Mutations at the interface between a nanobody and a RelE/ParE family toxin

The surface covered by the binder is mostly helical, with a small contribution from a strand, and it mixes hydrophobic side chains with polar and charged ones. It belongs to a type II toxin-antitoxin system toxin of the RelE/ParE family from Alphaproteobacteria, and the sequence used may be a single domain of that protein. The binder is a nanobody (VHH) of 118 residues. All structures and outcomes described here are predictions from a structural model, and none has been verified by measurement.

Target sequence: MRLRYRAQALADIDAIQQYLDERSPSGAHSVVRAIYASIQLIAEHPLSYQRTDDPEIRVHAVRRYRYRIFYSVTGDTVEIVHVRHTARRPWAGEQTGGGTA

Starting nanobody: QVQLQESGGGLVQAGGSLRLSCAASGYTSSLNVMGWYRQAPGKEREFVAAIIIFGATNYADSVKGRFTISRDNAKNTVYLQMNSLKPEDTAVYYCAASKRFLGGFDYWGQGTQVTVSS

Predicted structure:
Amino acid sequence: MRLRYRAQALADIDAIQQYLDERSPSGAHSVVRAIYASIQLIAEHPLSYQRTDDPEIRVHAVRRYRYRIFYSVTGDTVEIVHVRHTARRPWAGEQTGGGTA
Amino acid sequence: QVQLQESGGGLVQAGGSLRLSCAASGYTSSLNVMGWYRQAPGKEREFVAAIIIFGATNYADSVKGRFTISRDNAKNTVYLQMNSLKPEDTAVYYCAASKRFLGGFDYWGQGTQVTVSS
């Protein structure tokens, strides 16, 4: 599969990295590497991940870092569309089952 | 604090090949873009090639098909394989890098001379 990067996706990653560099440069490095690894998984398994409400857009959850990569598949091309921090309140949803004493 | 060190320049006959290298040091975050610019005497510095950390490349029209940019992410080193060299490729070649995908280049090397004799 060929990879393409929408300008917005690159801008998203720039914003993430800038935010993290100000707080944890080593953390920023780790997140960029995790995004890179996830993009490789998408390229290898482009149809394996869940569709969004937009049927042309799929989503891959980046492990350990609460980021999601939004992408589309057209022919032999995978286009990376967005990279976003999950805004959903996983604390609230995960709290129903995840509290510790 | 990022430092870029170019190597591999020199004198070569027209039709020949050279491989430039640029090693980055002193960084604490990813160098998302690395690339090459060149400046011939009496001319403005011009874009040659760039590569992002994910592997996508972009080339100036004047070098497409003759030059190949690549990078080793583990070493933060970028390479420019220059084939089928022409006298008009004679220039000082500068390595450039950025921590961001978009915007300008933040870091520049000192340059390495490439001279192509006819």

Residues are numbered sequentially along each chain, without an antibody numbering scheme. Every mutation is in the binder, and each candidate is built from, and compared with, the best design so far, which at first is the starting nanobody.

1. The first candidate carries I52→N/F54→Q in CDR2. Both original residues rest on target Y5, and F54 also lies against target I13, Y36 and I39. All told, the variant is predicted to bind much more weakly. The model cannot place it reliably on the target. Polar amides are probably poor substitutes on this hydrophobic patch, although the pair does not reveal which mutation matters more.

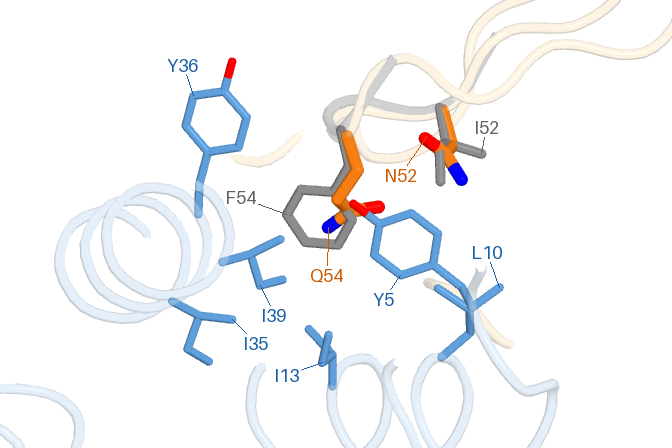
I52→N/F54→Q laid onto the earlier design's pose near target Y5, I13, Y36 and I39, with old side chains in gray, new ones in orange and target residues in blue. Only one of the repeated predictions is pictured each time, with dashes for its possible hydrogen bonds; only those that persist from model to model count as bonds in the text.

2. The mutation I53→F enlarges a CDR2 residue that only grazes target Y36. When it is introduced into the starting design, predicted binding is weakened. No dependable bound arrangement emerges, so the contacts cannot explain why the ring is unhelpful in this sequence.

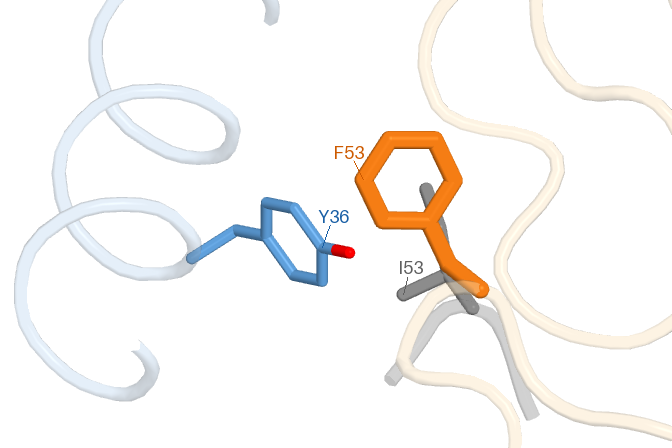
I53→F beside target Y36.

3. In I52→L/F101→V, the first mutation alters the CDR2 residue lying on target Y5. The second affects CDR3, where F101 contacts target L10, I13 and D14 and hydrogen-bonds to D14 through its backbone. Predicted affinity decreases sharply, and the binder's position becomes uncertain. Both replacements are hydrophobic, which suggests that size or shape also matters at one or both positions.

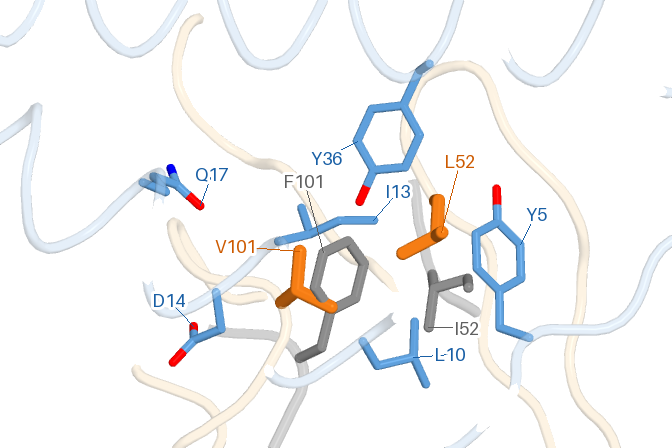
I52→L/F101→V with target Y5, L10, I13 and D14.

4. The candidate S29→L/R100→P/L102→P changes CDR1 and CDR3. S29 has no persistent contact, R100 lies against target D14, and L102 covers target L10 and A11 while its backbone hydrogen-bonds to D14. The modelled outcome is a large loss of binding, with no well-defined complex. Proline restricts the backbone and lacks an amide hydrogen, so it may disrupt the loop's hold on D14, but the mutations are not tested separately.

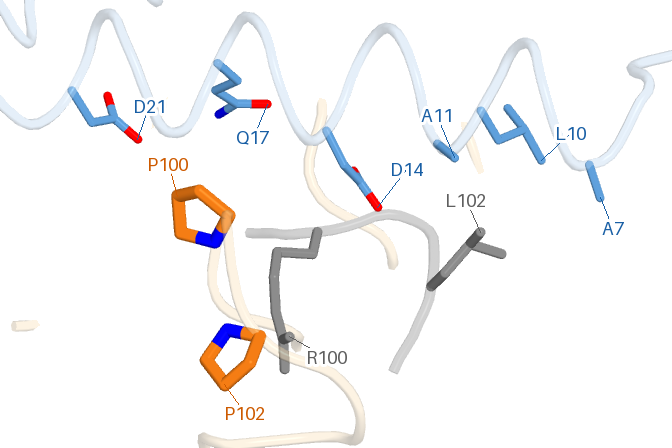
R100→P/L102→P laid onto the earlier design's pose near target L10, A11 and D14.

5. The mutation S30→N replaces a CDR1 serine that brushes target Q17 and H29. Versus the starting design, the variant is predicted to be an about equally good binder. N30 hydrogen-bonds to target H29 and lies against H29 and V32, and the backbone of binder K99 gains a hydrogen bond to target Q17. These added contacts bring no evident benefit, and the mutation is not kept.

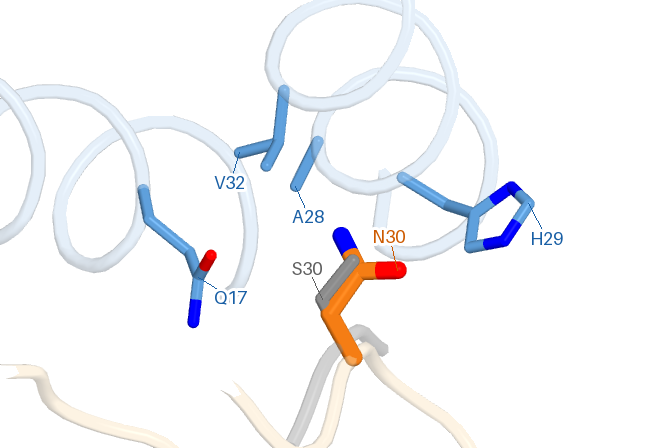
S30→N among target Q17, H29 and V32.

6. With I53→Q, a polar side chain replaces the isoleucine at the edge of target Y36. Computed binding drops, and the model finds no trustworthy placement. Glutamine may suit the aromatic neighbour poorly, but since phenylalanine also loses in this background, a disturbance of the CDR2 loop is just as plausible.

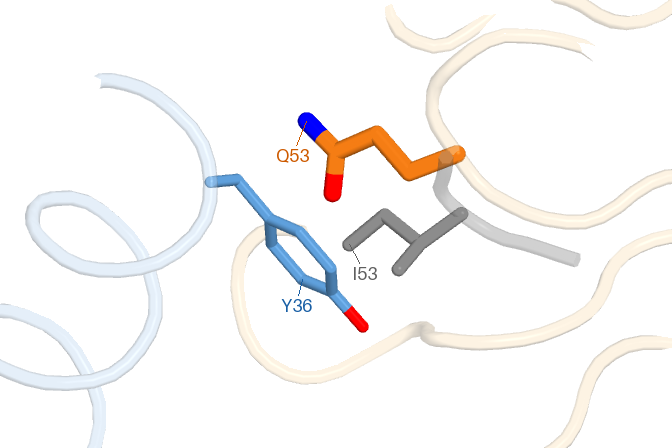
I53→Q next to target Y36.

7. The mutation F54→D puts a short acidic side chain in place of the ring that contacts target Y5, I13, Y36 and I39. The variant is expected to bind far more weakly, and its bound position is unresolved. This single mutation shows that position 54 is sensitive in its own right, probably because aspartate gives up hydrophobic contact and is costly to remove from water.

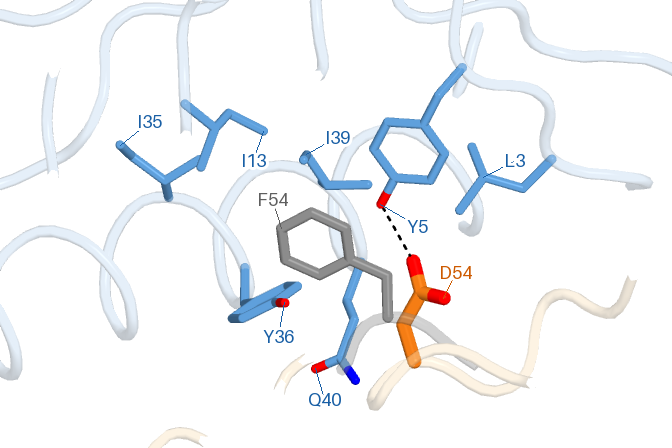
F54→D with target Y5, I13, Y36 and I39.

8. The pair S29→R/K99→N changes a CDR1 serine with no lasting contact and a CDR3 lysine that just reaches target Q17. When it is introduced, predicted binding is improved. R29 lies against target D21 and forms a salt bridge with it, while N99 remains in marginal contact with Q17. The new charge pair is a plausible cause, although neither mutation is isolated. Both are carried forward, and this candidate becomes the best design so far.

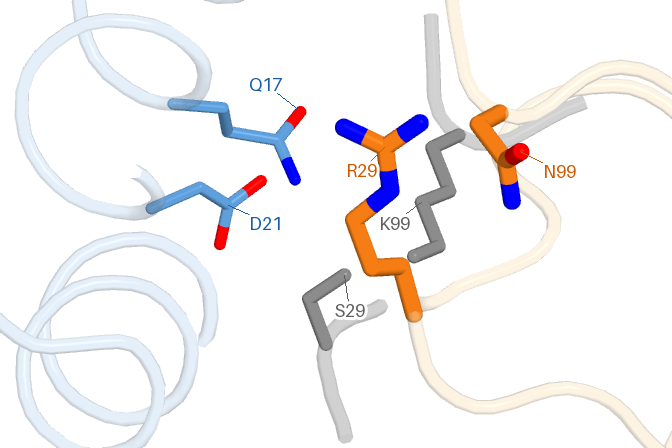
S29→R/K99→N near target Q17 and D21.

9. The next candidate adds S30→R/I53→F/S98→G. Beforehand, S30 lightly touches target Q17, I53 grazes target Y36, and S98 in CDR3 has no regular partner. Predicted affinity increases relative to candidate 8. R30 forms a salt bridge with target D21, lies along Q17 and hydrogen-bonds to the backbone of D14. Binder R29 gives up its own salt bridge and makes a backbone hydrogen bond to target H29. F53 settles against target V32 and Y36, binder F54 gains contact with target V32 and I35, and G98 still has no steady contact. Since I53→F loses on its own in the starting design, its effect may depend on the surrounding sequence, or the other mutations may outweigh it. All three are kept in the new best design so far.

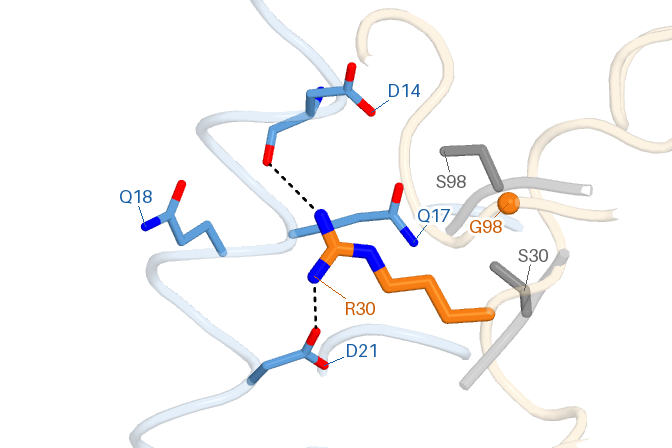
S30→R/S98→G with target D14, Q17 and D21.

10. The pair R30→S/F101→L removes the arginine that engages target D14, Q17 and D21, along with the ring that covers target L10, I13 and D14. The predicted result is a large loss against candidate 9. S30 only skims target Q17 and H29. L101 retains I13, D14 and the backbone hydrogen bond, but no longer reaches L10. Other contacts shift too: binder I52 moves from target Y5 to L10, and binder F53 leaves target V32. Losing the salt bridge, the ring's coverage or both could account for the result.

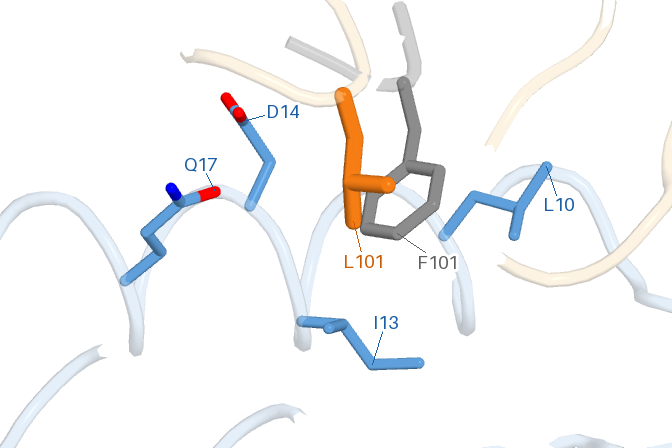
F101→L beside target L10, I13, D14 and Q17.

11. In A56→N/F101→I, a CDR2 alanine resting on target Y5 changes together with the phenylalanine over target L10, I13 and D14. Versus the best design so far, this is probably a much weaker binder. N56 still touches Y5, and I101 keeps its backbone hydrogen bond to D14, but its side chain covers only I13. Binder I52 loses target Y5, and binder R30 loses target D14 and Q17. New polar contacts, including a salt bridge from binder R100 to target D14, apparently fail to compensate. Poorer hydrophobic coverage is a likely cause, though A56→N may contribute.

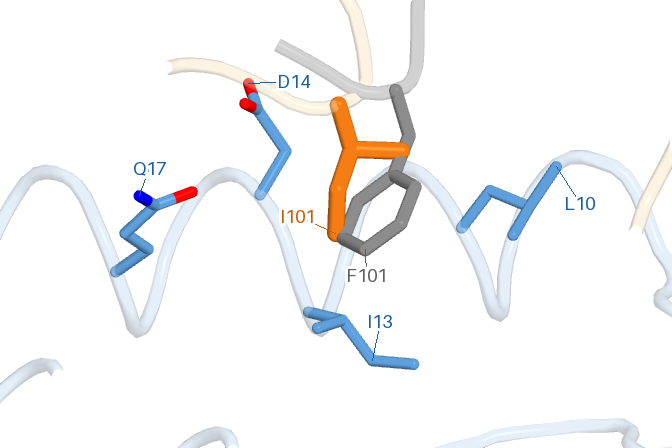
F101→I beside target L10, I13, D14 and Q17.

12. The mutation F54→Y adds a hydroxyl to a ring now surrounded by target Y5, L10, I13, V32, I35, Y36 and I39. Modelled binding drops steeply, and no reliable complex is obtained. Aromatic character alone is therefore insufficient in the model. The site may have neither room nor a hydrogen-bonding partner for the hydroxyl.

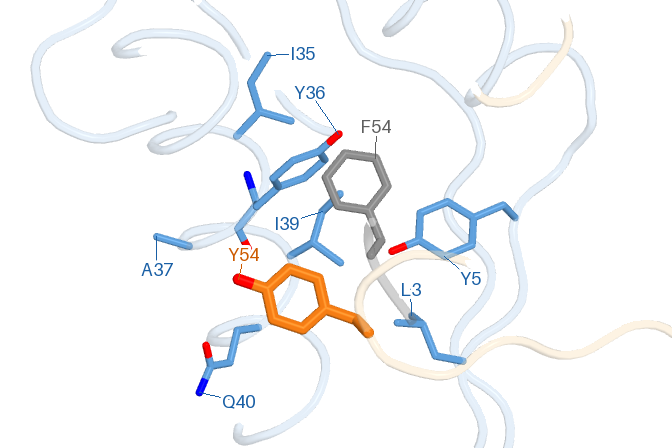
F54→Y with target Y5, I35, Y36 and I39.

13. The mutation Y27→W enlarges a CDR1 residue that makes only glancing contact with target P25. All told, the variant is predicted to bind much more weakly, with its position on the target left in doubt. So slight a contact does not explain the loss, and the larger ring may instead alter the shape of CDR1.

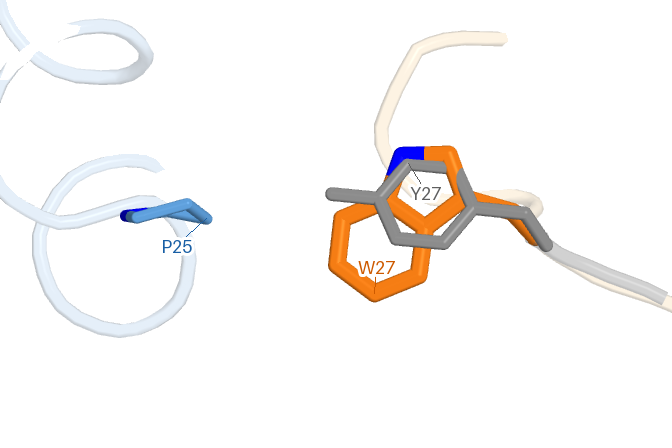
Y27→W laid onto the earlier design's pose near target P25.

14. The pair F54→G/F101→I replaces both the CDR2 ring in the patch around target Y5, Y36 and I39 and the CDR3 ring over target L10, I13 and D14. With these mutations, predicted binding is greatly weakened, and the model settles on no clear arrangement. Glycine would leave the patch unfilled and isoleucine offers less surface than phenylalanine, so either could be responsible.

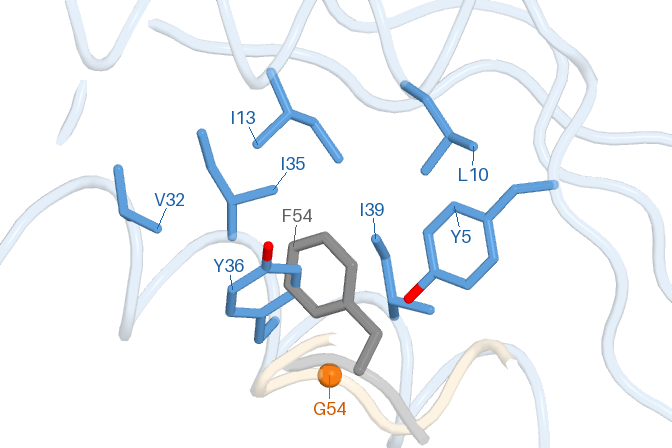
F54→G with target Y5, L10, I13, V32, Y36 and I39.

15. The mutation N32→R lengthens a CDR1 residue that hydrogen-bonds to target Q17. Computed affinity increases, with candidate 9 as reference. Binder R32 hydrogen-bonds to both Q17 and H29 of the target and lies against its Q17 and V32. Binder F53 extends to target H29 and R33, and the backbone of binder N99 bonds to Q17, while binder R30 loses its bond to target D14 and binder F54 loses target I35. The gain belongs to this one mutation, probably because arginine can span the polar residues while laying its aliphatic stem on the surface. This candidate becomes the best design so far.

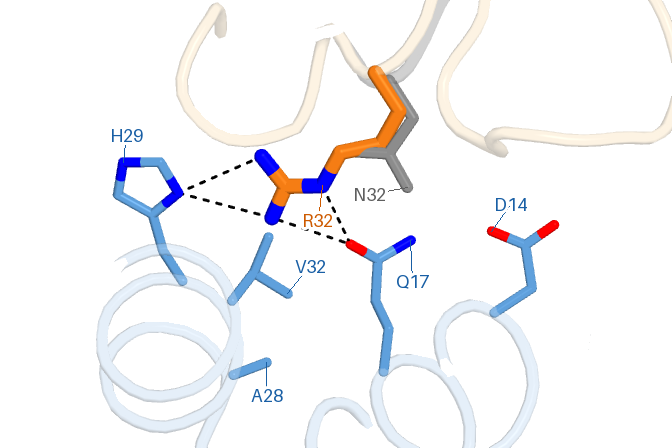
N32→R among target D14, Q17, H29 and V32.

16. The mutation F54→D is now made in candidate 15, where the ring contacts target Y5, L10, I13, V32, Y36 and I39. The expected outcome is a large loss of binding, again without a dependable placement. The mutations gathered elsewhere do not appear to offset a charge in this hydrophobic site.

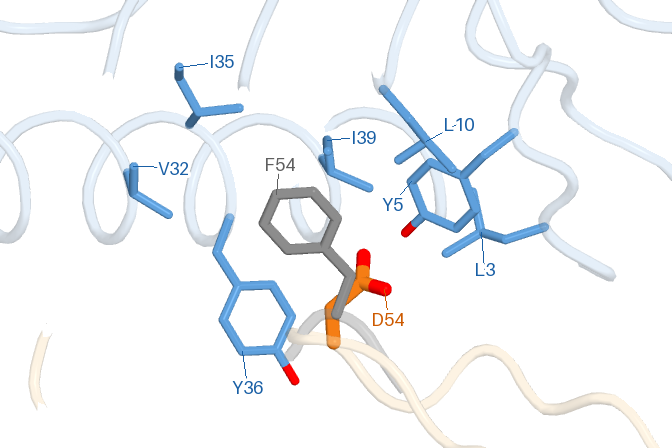
F54→D laid onto the earlier design's pose near target Y5, L10, V32, Y36 and I39.

17. The candidate R29→L/R32→L/F101→T changes three contacting residues. R29 lies against target H29 and bonds to it through the backbone, R32 links target Q17 and H29, and F101 covers target L10, I13, D14 and V32. Versus the best design so far, it is predicted to be a far weaker binder, and its position is uncertain. Leucine cannot make the side-chain hydrogen bonds of R32, and threonine is much smaller than phenylalanine, but the loss cannot be assigned to one mutation.

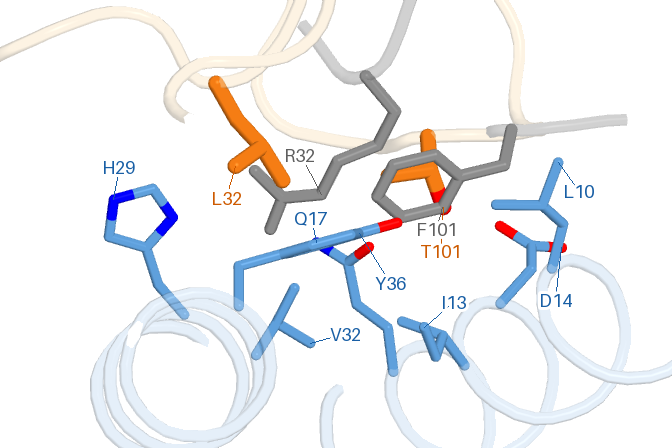
R32→L/F101→T with target L10, I13, Q17, H29 and V32.

18. The single mutation R30→S removes the arginine that forms a salt bridge with target D21. Predicted binding stays about level, although S30 merely brushes target Q17. The salt bridge thus seems dispensable in this design. This points to F101→L as the likelier cause of the loss in candidate 10, with the caveat that R32 was absent there and R30 had additional contacts. The best design so far retains R30.

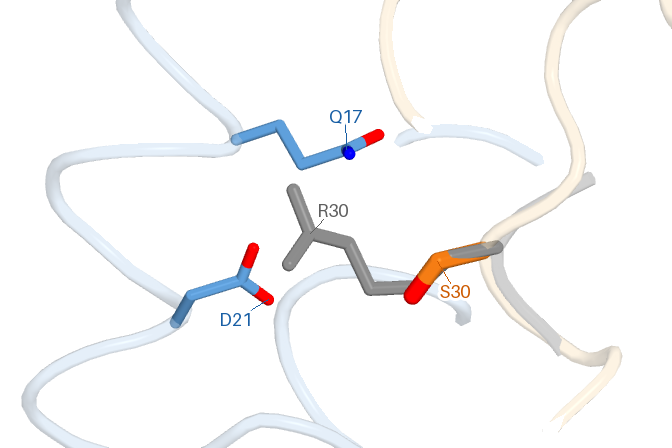
R30→S near target Q17 and D21.

19. The mutation R32→T shortens the residue that hydrogen-bonds to target Q17 and H29 and lies against target V32. The variant is predicted to bind far more weakly, and the model gives no reliable complex. Threonine can form hydrogen bonds, but it is probably too short to span these partners, and its branching may also suit the loop poorly.

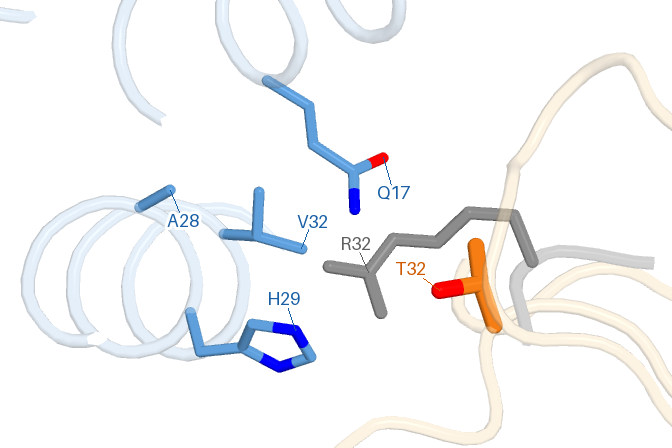
R32→T among target Q17, H29 and V32.

The best design overall is candidate 15, which carries S29→R/S30→R/N32→R/I53→F/S98→G/K99→N and is predicted to bind far better than the starting nanobody, with a confidently modelled interface.

Final sequence: QVQLQESGGGLVQAGGSLRLSCAASGYTRRLRVMGWYRQAPGKEREFVAAIIFFGATNYADSVKGRFTISRDNAKNTVYLQMNSLKPEDTAVYYCAAGNRFLGGFDYWGQGTQVTVSS

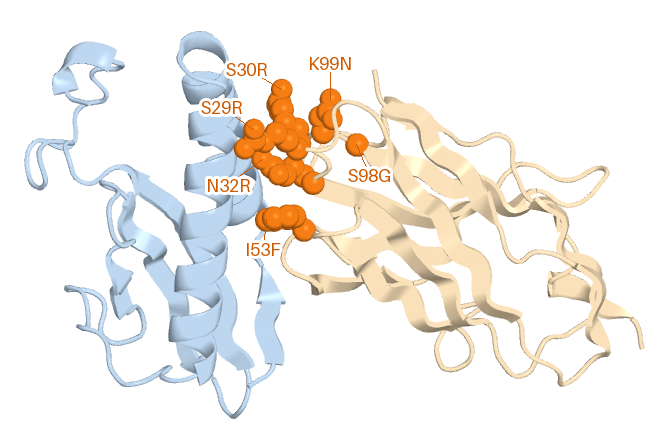
The whole final complex, with the target in pale blue, the binder in pale orange and the side chains that differ from the start as orange spheres.

The predictions favor a binder that covers the target's hydrophobic surface with phenylalanines. The evidence is clearest for binder F54, which sits among target Y5, L10, I13, V32, Y36 and I39 and tolerates neither aspartate nor tyrosine. Binder F101 covers target L10, I13, D14 and V32, and every candidate with a smaller residue there fares much worse, although each also carries another mutation. Around these rings, binder I52 and A56 rest on target Y5, L102 covers target L10 and A11, and F53 lies on target H29, V32, R33 and Y36, though F53 is favored only in combination with other mutations.

On the polar part of the site, the predictions favor a long hydrogen-bonding side chain at binder position 32, where arginine links target Q17 and H29. They also favor a CDR3 whose backbone at positions 101 and 102 can bond to target D14. Position 30 is more permissive, and its salt bridge to target D21 appears optional once R32 is present. The changes to avoid, by these predictions, are polar or charged groups at 54, threonine at 32 and tryptophan at 27, and, on the less direct evidence of combined mutations, smaller side chains at 101 and prolines at 100 and 102.